**Client:** The target is a bacterial dihydrofolate reductase: MIGLIVAYSKNHVIGIDGHMPWNIPEELERFKELTTGNVIIMGRLTHKDIGRILPNRTNIIISNTEKFEGENCYTVSSLEDALKIAGNRDTYIIGGEQLFKTAIEFVDKMYITLIEQEFKGDRYFPYFDETKFDMITEKEISGDICYKYLTYIRKQ

The starting binder is a nanobody: QVQLVESGGGMVQPGGSLRLSCAASGFTFSDSAMSWVRRAPGKGPEWVSTISNSGGTASYAESVEGRFTISRDNAKNTLYLQMNSLKPEDTALYYCAELPKYYDYESPVYWGQGTQVTVSS

A model of the two together, with the target as the first chain:
């Protein structure tokens, strides 16, 4: 299974200055649970924003300019090469903006956290054709910041 | 070691104003996006406002938009919250905080001790 994971606001903001625009610890814990033991693929800037190799999973960083080394860490020059290293393992594309733009066209599933208010930011998740997917609302959380966990599954 | 020290709280009547300050040390303040969070009696934390590292971009909770203004002075390593037209519902302990790094679920999010704002008629 090849998927992507993203949290975005009502106006599709995903980041500000390499930070999440919100502080929702349960949302971060969900990201950890989904990706632990699996493969994550990210661009160079996203890896720099995280600032470390995430433990207990395979980290694949797409970069033509820097090599990142460490246990369970691979640097490749293309998404195609990243997917070859991932093989048949469950794989999650985690950003950034340009990599998501490519990923939307081929992923089997999208694991989306929709933050139900607008934020200002400097990075965005692309708008996409929702009619190509079946959407499931997995959970709705009410609070000071309301959010939903959505799973988009590509139509056959 | 990261330190965030809030000040400027106090008691005010409804319709009054306060300006909160947060003195930051132990990290590169000018590289960090910052936020104000409040905790009302008997309630969990409520996000109030977020500001970009440069101070050029800000977002607000609906409950405070138009009344509160977040700002920063990177030369003084200080974050501010100007609170106008205060309501009893704004009564809370106010904290400044660094926003979490993108998907870095293990880095601590640092908070100050908070400064109390009490709005009473």
């Amino acid at each position: 299974m090849i998927g992507l994971i993203v949290a975005y606001s009502k106006n599709h903001v995903i980041g500000i200055d390499g930070h999440m625009p919100w502080n929702i610890p349960e949302e971060l814990e969900r990201f950890k649970e989904l990706t632990t033991g699996n493969v994550i693929i990210m661009g160079r800037l996203t890896h720099k924003d995280i600032g470390r190799i995430l433990p207990n999973r395979t980290n694949i960083i797409i970069s033509n300019t820097e090599k990142f080394e460490g246990e369970n860490c691979y640097t490749v020059s293309s998404l195609e090469d990243a997917l070859k290293i991932a093989g048949n393992r469950d794989t999650y594309i985690i950003g950034g903006e340009q990599l998501f733009k490519t990923a939307i066209e081929f992923v089997d599933k999208m694991y989306i956290t929709l933050i139900e208010q607008e934020f200002k930011g400097d990075r965005y998740f692309p708008y996409f054709d929702e009619t190509k997917f079946d959407m499931i609302t997995e959970k709705e959380i009410s609070g000071d910041i309301c959010y939903k966990y959505l799973t988009y599954i590509r139509k056959q | 070691q990261v330190q965030l020290v809030e000040s400027g709280g106090g008691m005010v009547q409804p319709g009054g104003s306060l300006r909160l300050s947060c003195a930051a040390s132990g990290f590169t303040f000018s590289d960090s996006a910052m936020s104000w969070v409040r905790r009302a009696p008997g309630k969990g934390p409520e996000w109030v406002s977020t500001i970009s590292n440069s101070g050029g971009t800000a977002s607000y909770a609906e409950s405070v938009e138009g009344r509160f203004t977040i700002s920063r002075d990177n030369a003084k390593n200080t974050l501010y919250l100007q609170m106008n037209s205060l309501k009893p519902e704004d009564t809370a302990l106010y904290y400044c905080a660094e926003l979490p790094k993108y998907y870095d679920y293990e880095s601590p999010v640092y908070w100050g001790q908070g400064t109390q704002v009490t709005v009473s008629s």

How does it sit?

**Consultant:** Its CDR3 loop reaches into the target pocket lined by Met20, Leu28 and Phe31, while CDR1 and CDR2 cover target loops around His19 and Lys120. Numbering is sequential along each chain, not an antibody scheme. All structures and outcomes here are computed predictions, and real binding may differ.

**Client:** The first round is Asp104Phe, in CDR3. The aspartate forms a salt bridge with target Arg52. What happens?

**Consultant:** The variant ranks lower, and the model cannot place it reliably. Losing the charge pairing is the likely cost. The start remains the working design.

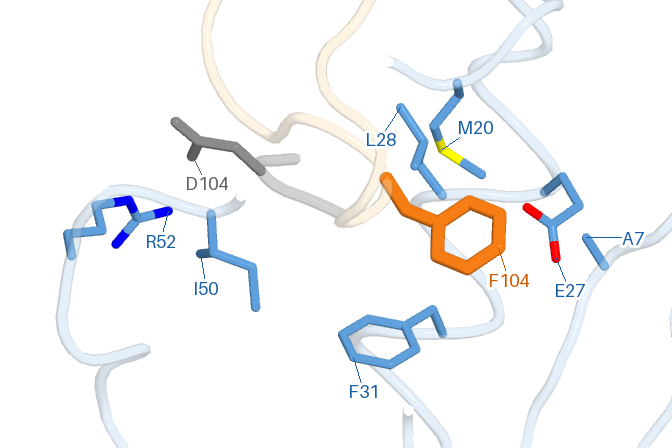
Asp104Phe on the earlier pose, with the old side chain gray, the new one orange, and target residues including Phe31 and Arg52 blue. Only one of the repeated predictions is pictured each time, with dashes for its possible hydrogen bonds; the text follows the consensus of the predictions, so the two can differ.

**Client:** And Tyr103Phe? The tyrosine lies against target Met20, Leu28 and Phe31 and hydrogen-bonds to the Ala7 backbone.

**Consultant:** That is predicted to destabilize the complex greatly, leaving no dependable pose. Only the hydroxyl is removed, so its hydrogen bond probably anchors the ring in the pocket.

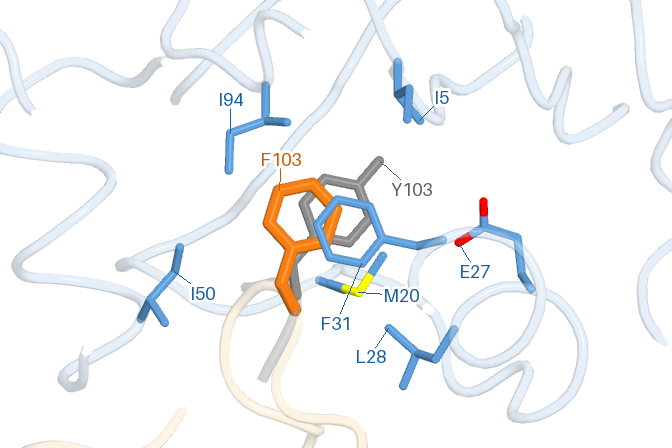
Tyr103Phe among target residues including Met20, Glu27, Leu28 and Phe31.

**Client:** In CDR2, Ser52 rests against target Ile16. What does Ser52Thr do?

**Consultant:** It ranks about the same and is not kept. Threonine meets target Asp17 instead. Binder Asn53 and Ser59 lose hydrogen bonds, while binder Ser35, Arg38 and Trp47 gain contacts, which may balance the loss.

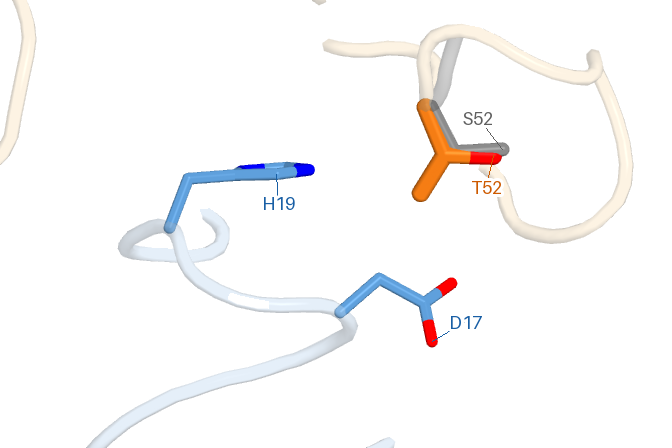
Ser52Thr near target Asp17 and His19, with the old binder laid onto the new pose.

**Client:** What about Ser59Gly? This serine touches target Phe119 and hydrogen-bonds to the Lys120 backbone.

**Consultant:** It ranks lower, with an uncertain placement. Glycine has no side chain to offer those residues and may also loosen this end of CDR2.

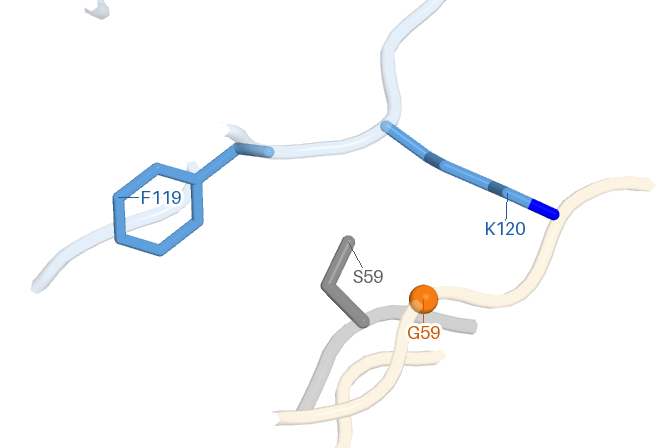
Ser59Gly beside target Phe119 and Lys120.

**Client:** Back at the serine against target Ile16, how does Ser52Ile fare?

**Consultant:** The ranking hardly moves, so serine stays. Isoleucine only grazes target Ile16 and Asp17, and the surrounding contacts trade off as they do with threonine. The added hydrophobic surface apparently finds little to bury.

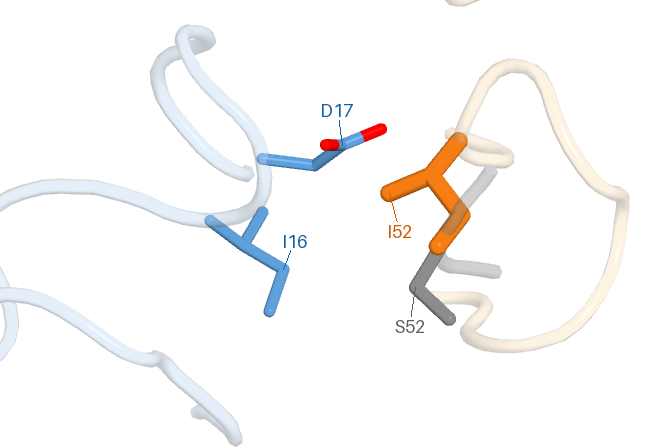
Ser52Ile beside target Ile16 and Asp17.

**Client:** Binder Val109 just brushes target Asn23. And Val109Thr?

**Consultant:** It ranks level with the working design and is not adopted. Threonine has a similar shape and the same faint contact, so its hydroxyl seems to add nothing.

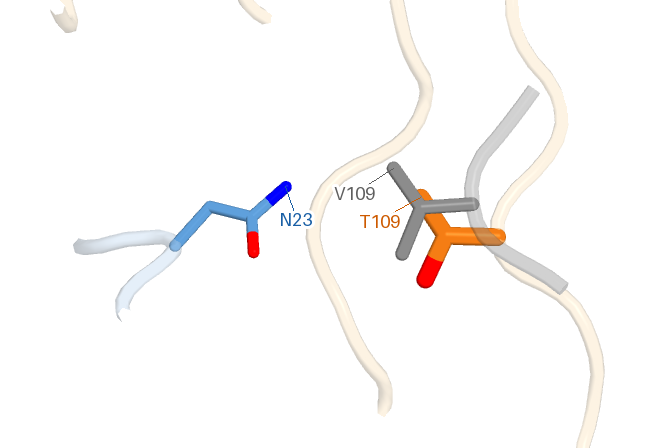
Val109Thr near target Asn23.

**Client:** Ser52Arg again replaces the serine on target Ile16. What follows?

**Consultant:** This one is less likely to bind, by the model, and has no reliable pose. Since threonine and isoleucine are tolerated, arginine's length or charge is probably the difficulty.

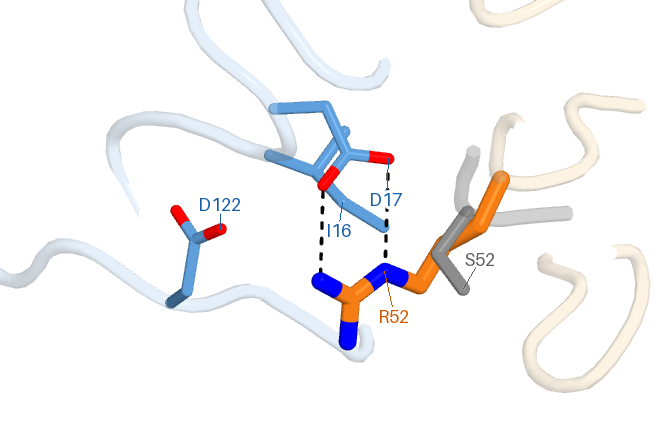
Ser52Arg with target Ile16, Asp17 and Asp122.

**Client:** In CDR3, Lys101 leans on target His19. How about Lys101Tyr?

**Consultant:** The variant ranks far lower, and its position on the target is unresolved. A rigid ring may fit poorly where a flexible chain lies, and a positive charge near target Asp49 is lost.

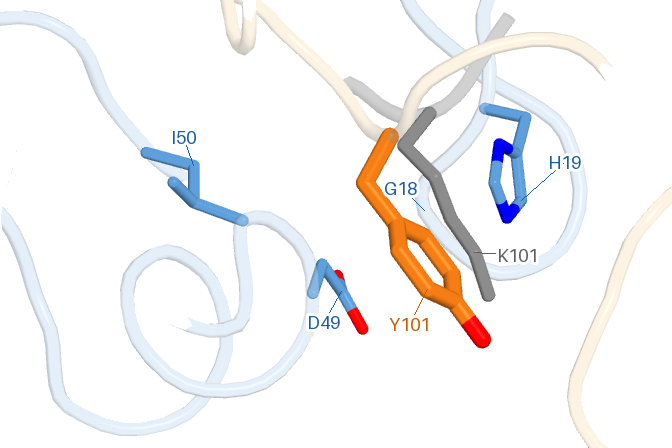
Lys101Tyr with target Gly18, His19, Asp49 and Ile50.

**Client:** And Leu99Pro, where the leucine sits against target His19 and Pro21?

**Consultant:** The change is predicted to destabilize the complex, and no trustworthy pose emerges. Proline offers less reach and may distort the backbone beside binder Pro100, which hydrogen-bonds to target Met20.

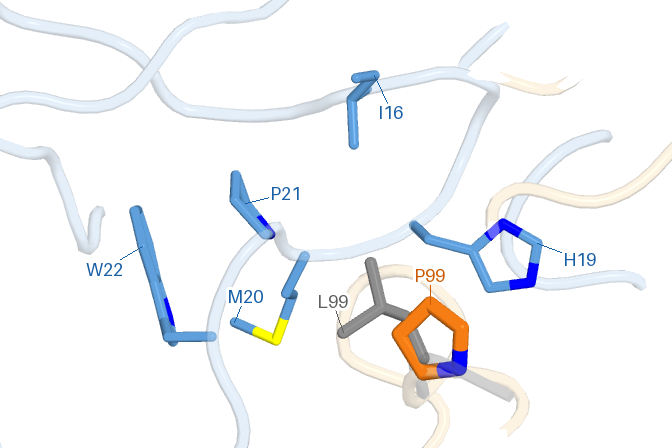
Leu99Pro near target His19, Met20, Pro21 and Trp22.

**Client:** Thr57 in CDR2 contacts target Ile16 and Lys120. What does Thr57Ile give?

**Consultant:** It ranks higher and becomes the working design. Isoleucine keeps those contacts and adds target Gly121, while binder Pro100 and Tyr102 settle against target Met20. A larger nonpolar side chain plausibly suits Ile16 and the hydrocarbon stem of Lys120.

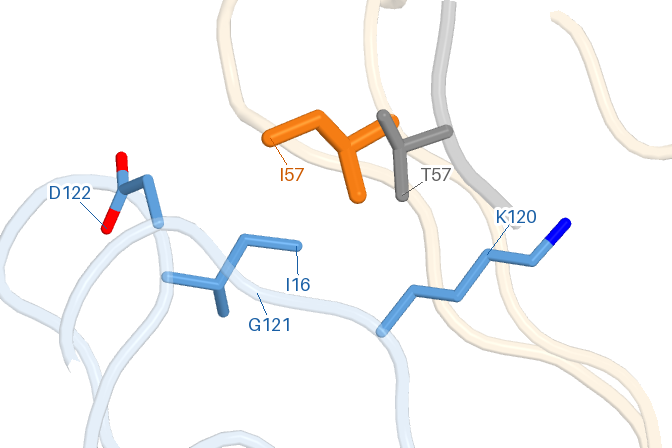
Thr57Ile with target Ile16, Lys120, Gly121 and Asp122.

**Client:** In this design, Lys101 only skims target Gly18, His19, Met20 and Asp49. What about Lys101Asp?

**Consultant:** By the model, binding becomes far less likely. There is no firm pose to inspect, but reversing the charge could bring repulsion from target Asp49.

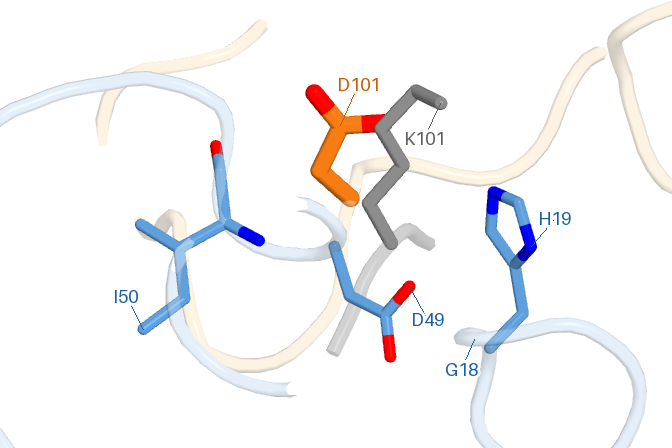
Lys101Asp near target Gly18, His19, Asp49 and Ile50.

**Client:** And Lys101Gln, starting from those same light contacts?

**Consultant:** It ranks lower, so lysine stays. Glutamine lies against target His19 and hydrogen-bonds to the Asp49 backbone, but binder Pro100 loses its packing against target Met20. Together, the variants suggest that a flexible, positive side chain fits best, and glutamine supplies only the flexibility.

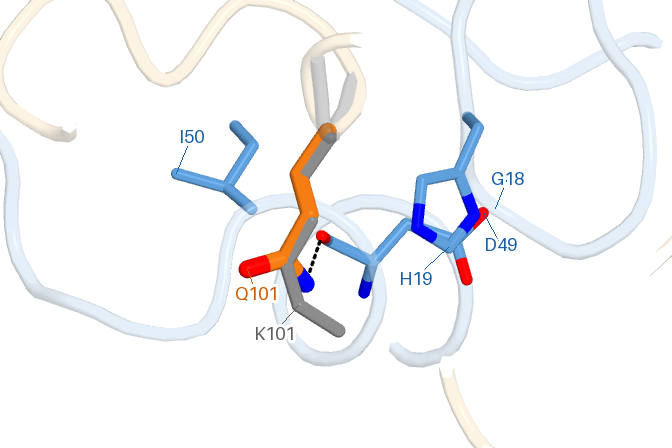
Lys101Gln beside target Gly18, His19, Asp49 and Ile50.

**Client:** In CDR1, Ser32 makes glancing contact with target His19. How does the Ser32Ile round go?

**Consultant:** The change is predicted to stabilize the complex and is carried forward. Isoleucine still scarcely reaches His19, although binder Ser59 regains packing against target Phe119. The local contacts do not explain the gain.

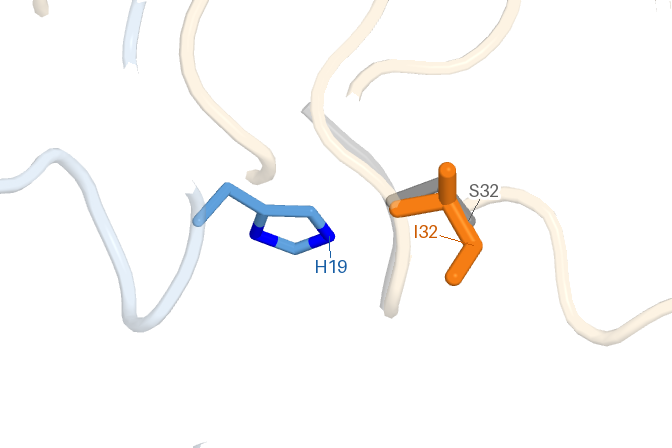
Ser32Ile near target His19.

**Client:** Binder Ile57 covers target Ile16, Lys120 and Gly121. What happens with Ile57Asn?

**Consultant:** It ranks far lower and cannot be placed with confidence, so isoleucine stays. Asparagine is similar in size but polar, which supports the idea that this patch favors hydrophobic packing.

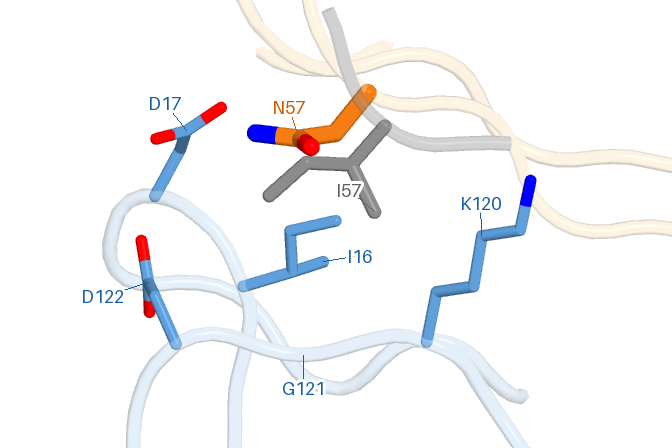
Ile57Asn among target residues including Ile16, Lys120 and Gly121.

**Client:** Tyr105 in CDR3 touches target Phe31, Lys32, Leu54 and Arg57, and hydrogen-bonds to that arginine. What of Tyr105Thr?

**Consultant:** The variant is more likely to bind, by the model, and becomes the working design. Threonine retains only target Phe31 and Lys32. Lost contacts cannot by themselves explain that result, but a smaller residue may let CDR3 seat more comfortably.

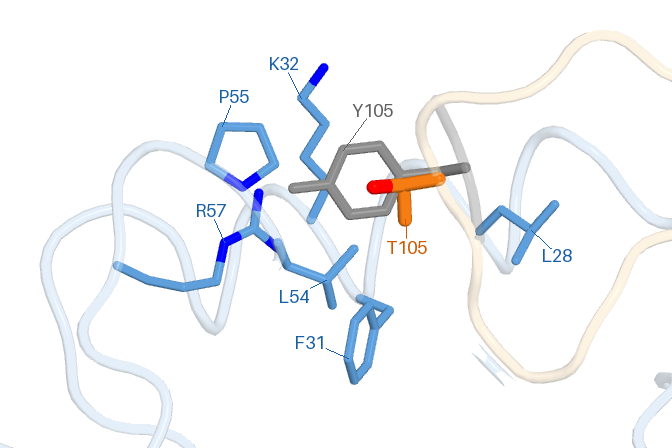
Tyr105Thr with target residues including Phe31, Lys32, Leu54 and Arg57.

**Client:** Asp31 in CDR1 lightly touches target His19. And Asp31Ser?

**Consultant:** The ranking is essentially unchanged, and aspartate stays. Serine's contact is equally faint, suggesting that this charge matters little.

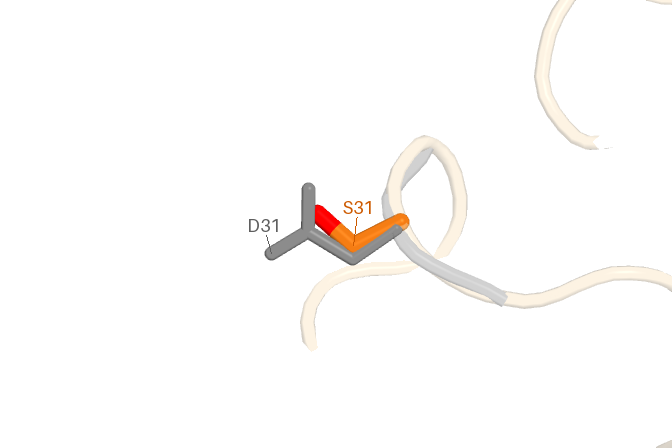
Asp31Ser, with no target residue close enough to be drawn.

**Client:** Which design is best overall?

**Consultant:** The one carrying Ser32Ile, Thr57Ile and Tyr105Thr, which ranks far higher than the start and has a confidently predicted interface: QVQLVESGGGMVQPGGSLRLSCAASGFTFSDIAMSWVRRAPGKGPEWVSTISNSGGIASYAESVEGRFTISRDNAKNTLYLQMNSLKPEDTALYYCAELPKYYDTESPVYWGQGTQVTVSS

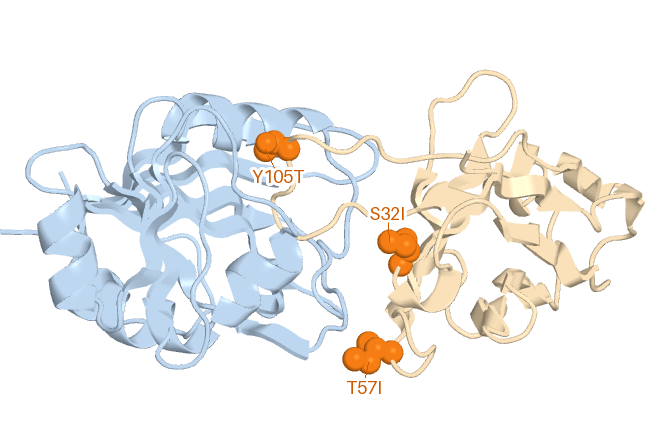
The whole final complex, with the target pale blue, the binder pale orange, and side chains that differ from the start as orange spheres.

**Client:** What does this target want from a binder?

**Consultant:** The predictions favor a CDR3 that combines packing with hydrogen bonds to the target backbone. Binder Leu99 and Pro100 lie along the target loop around Met20. Binder Tyr102 bonds to target Gly18 and Ile94, and binder Tyr103 to target Ala7 and Glu27. Acidic binder residues meet the nearby positive charges, Asp104 pairing with target Arg52 and Glu106 with target Lys32.

Elsewhere on the binder, they favor lysine at 101, a compact threonine at 105, a hydrophobic isoleucine at 57, a hydrogen-bonding serine at 59 and, for unclear reasons, isoleucine at 32. Positions 31 and 109 tolerate the changes tried, and 52 accepts threonine or isoleucine.

They argue against removing the Tyr103 hydroxyl or the Asp104 charge, replacing Lys101, or placing arginine at 52, asparagine at 57, glycine at 59 or proline at 99.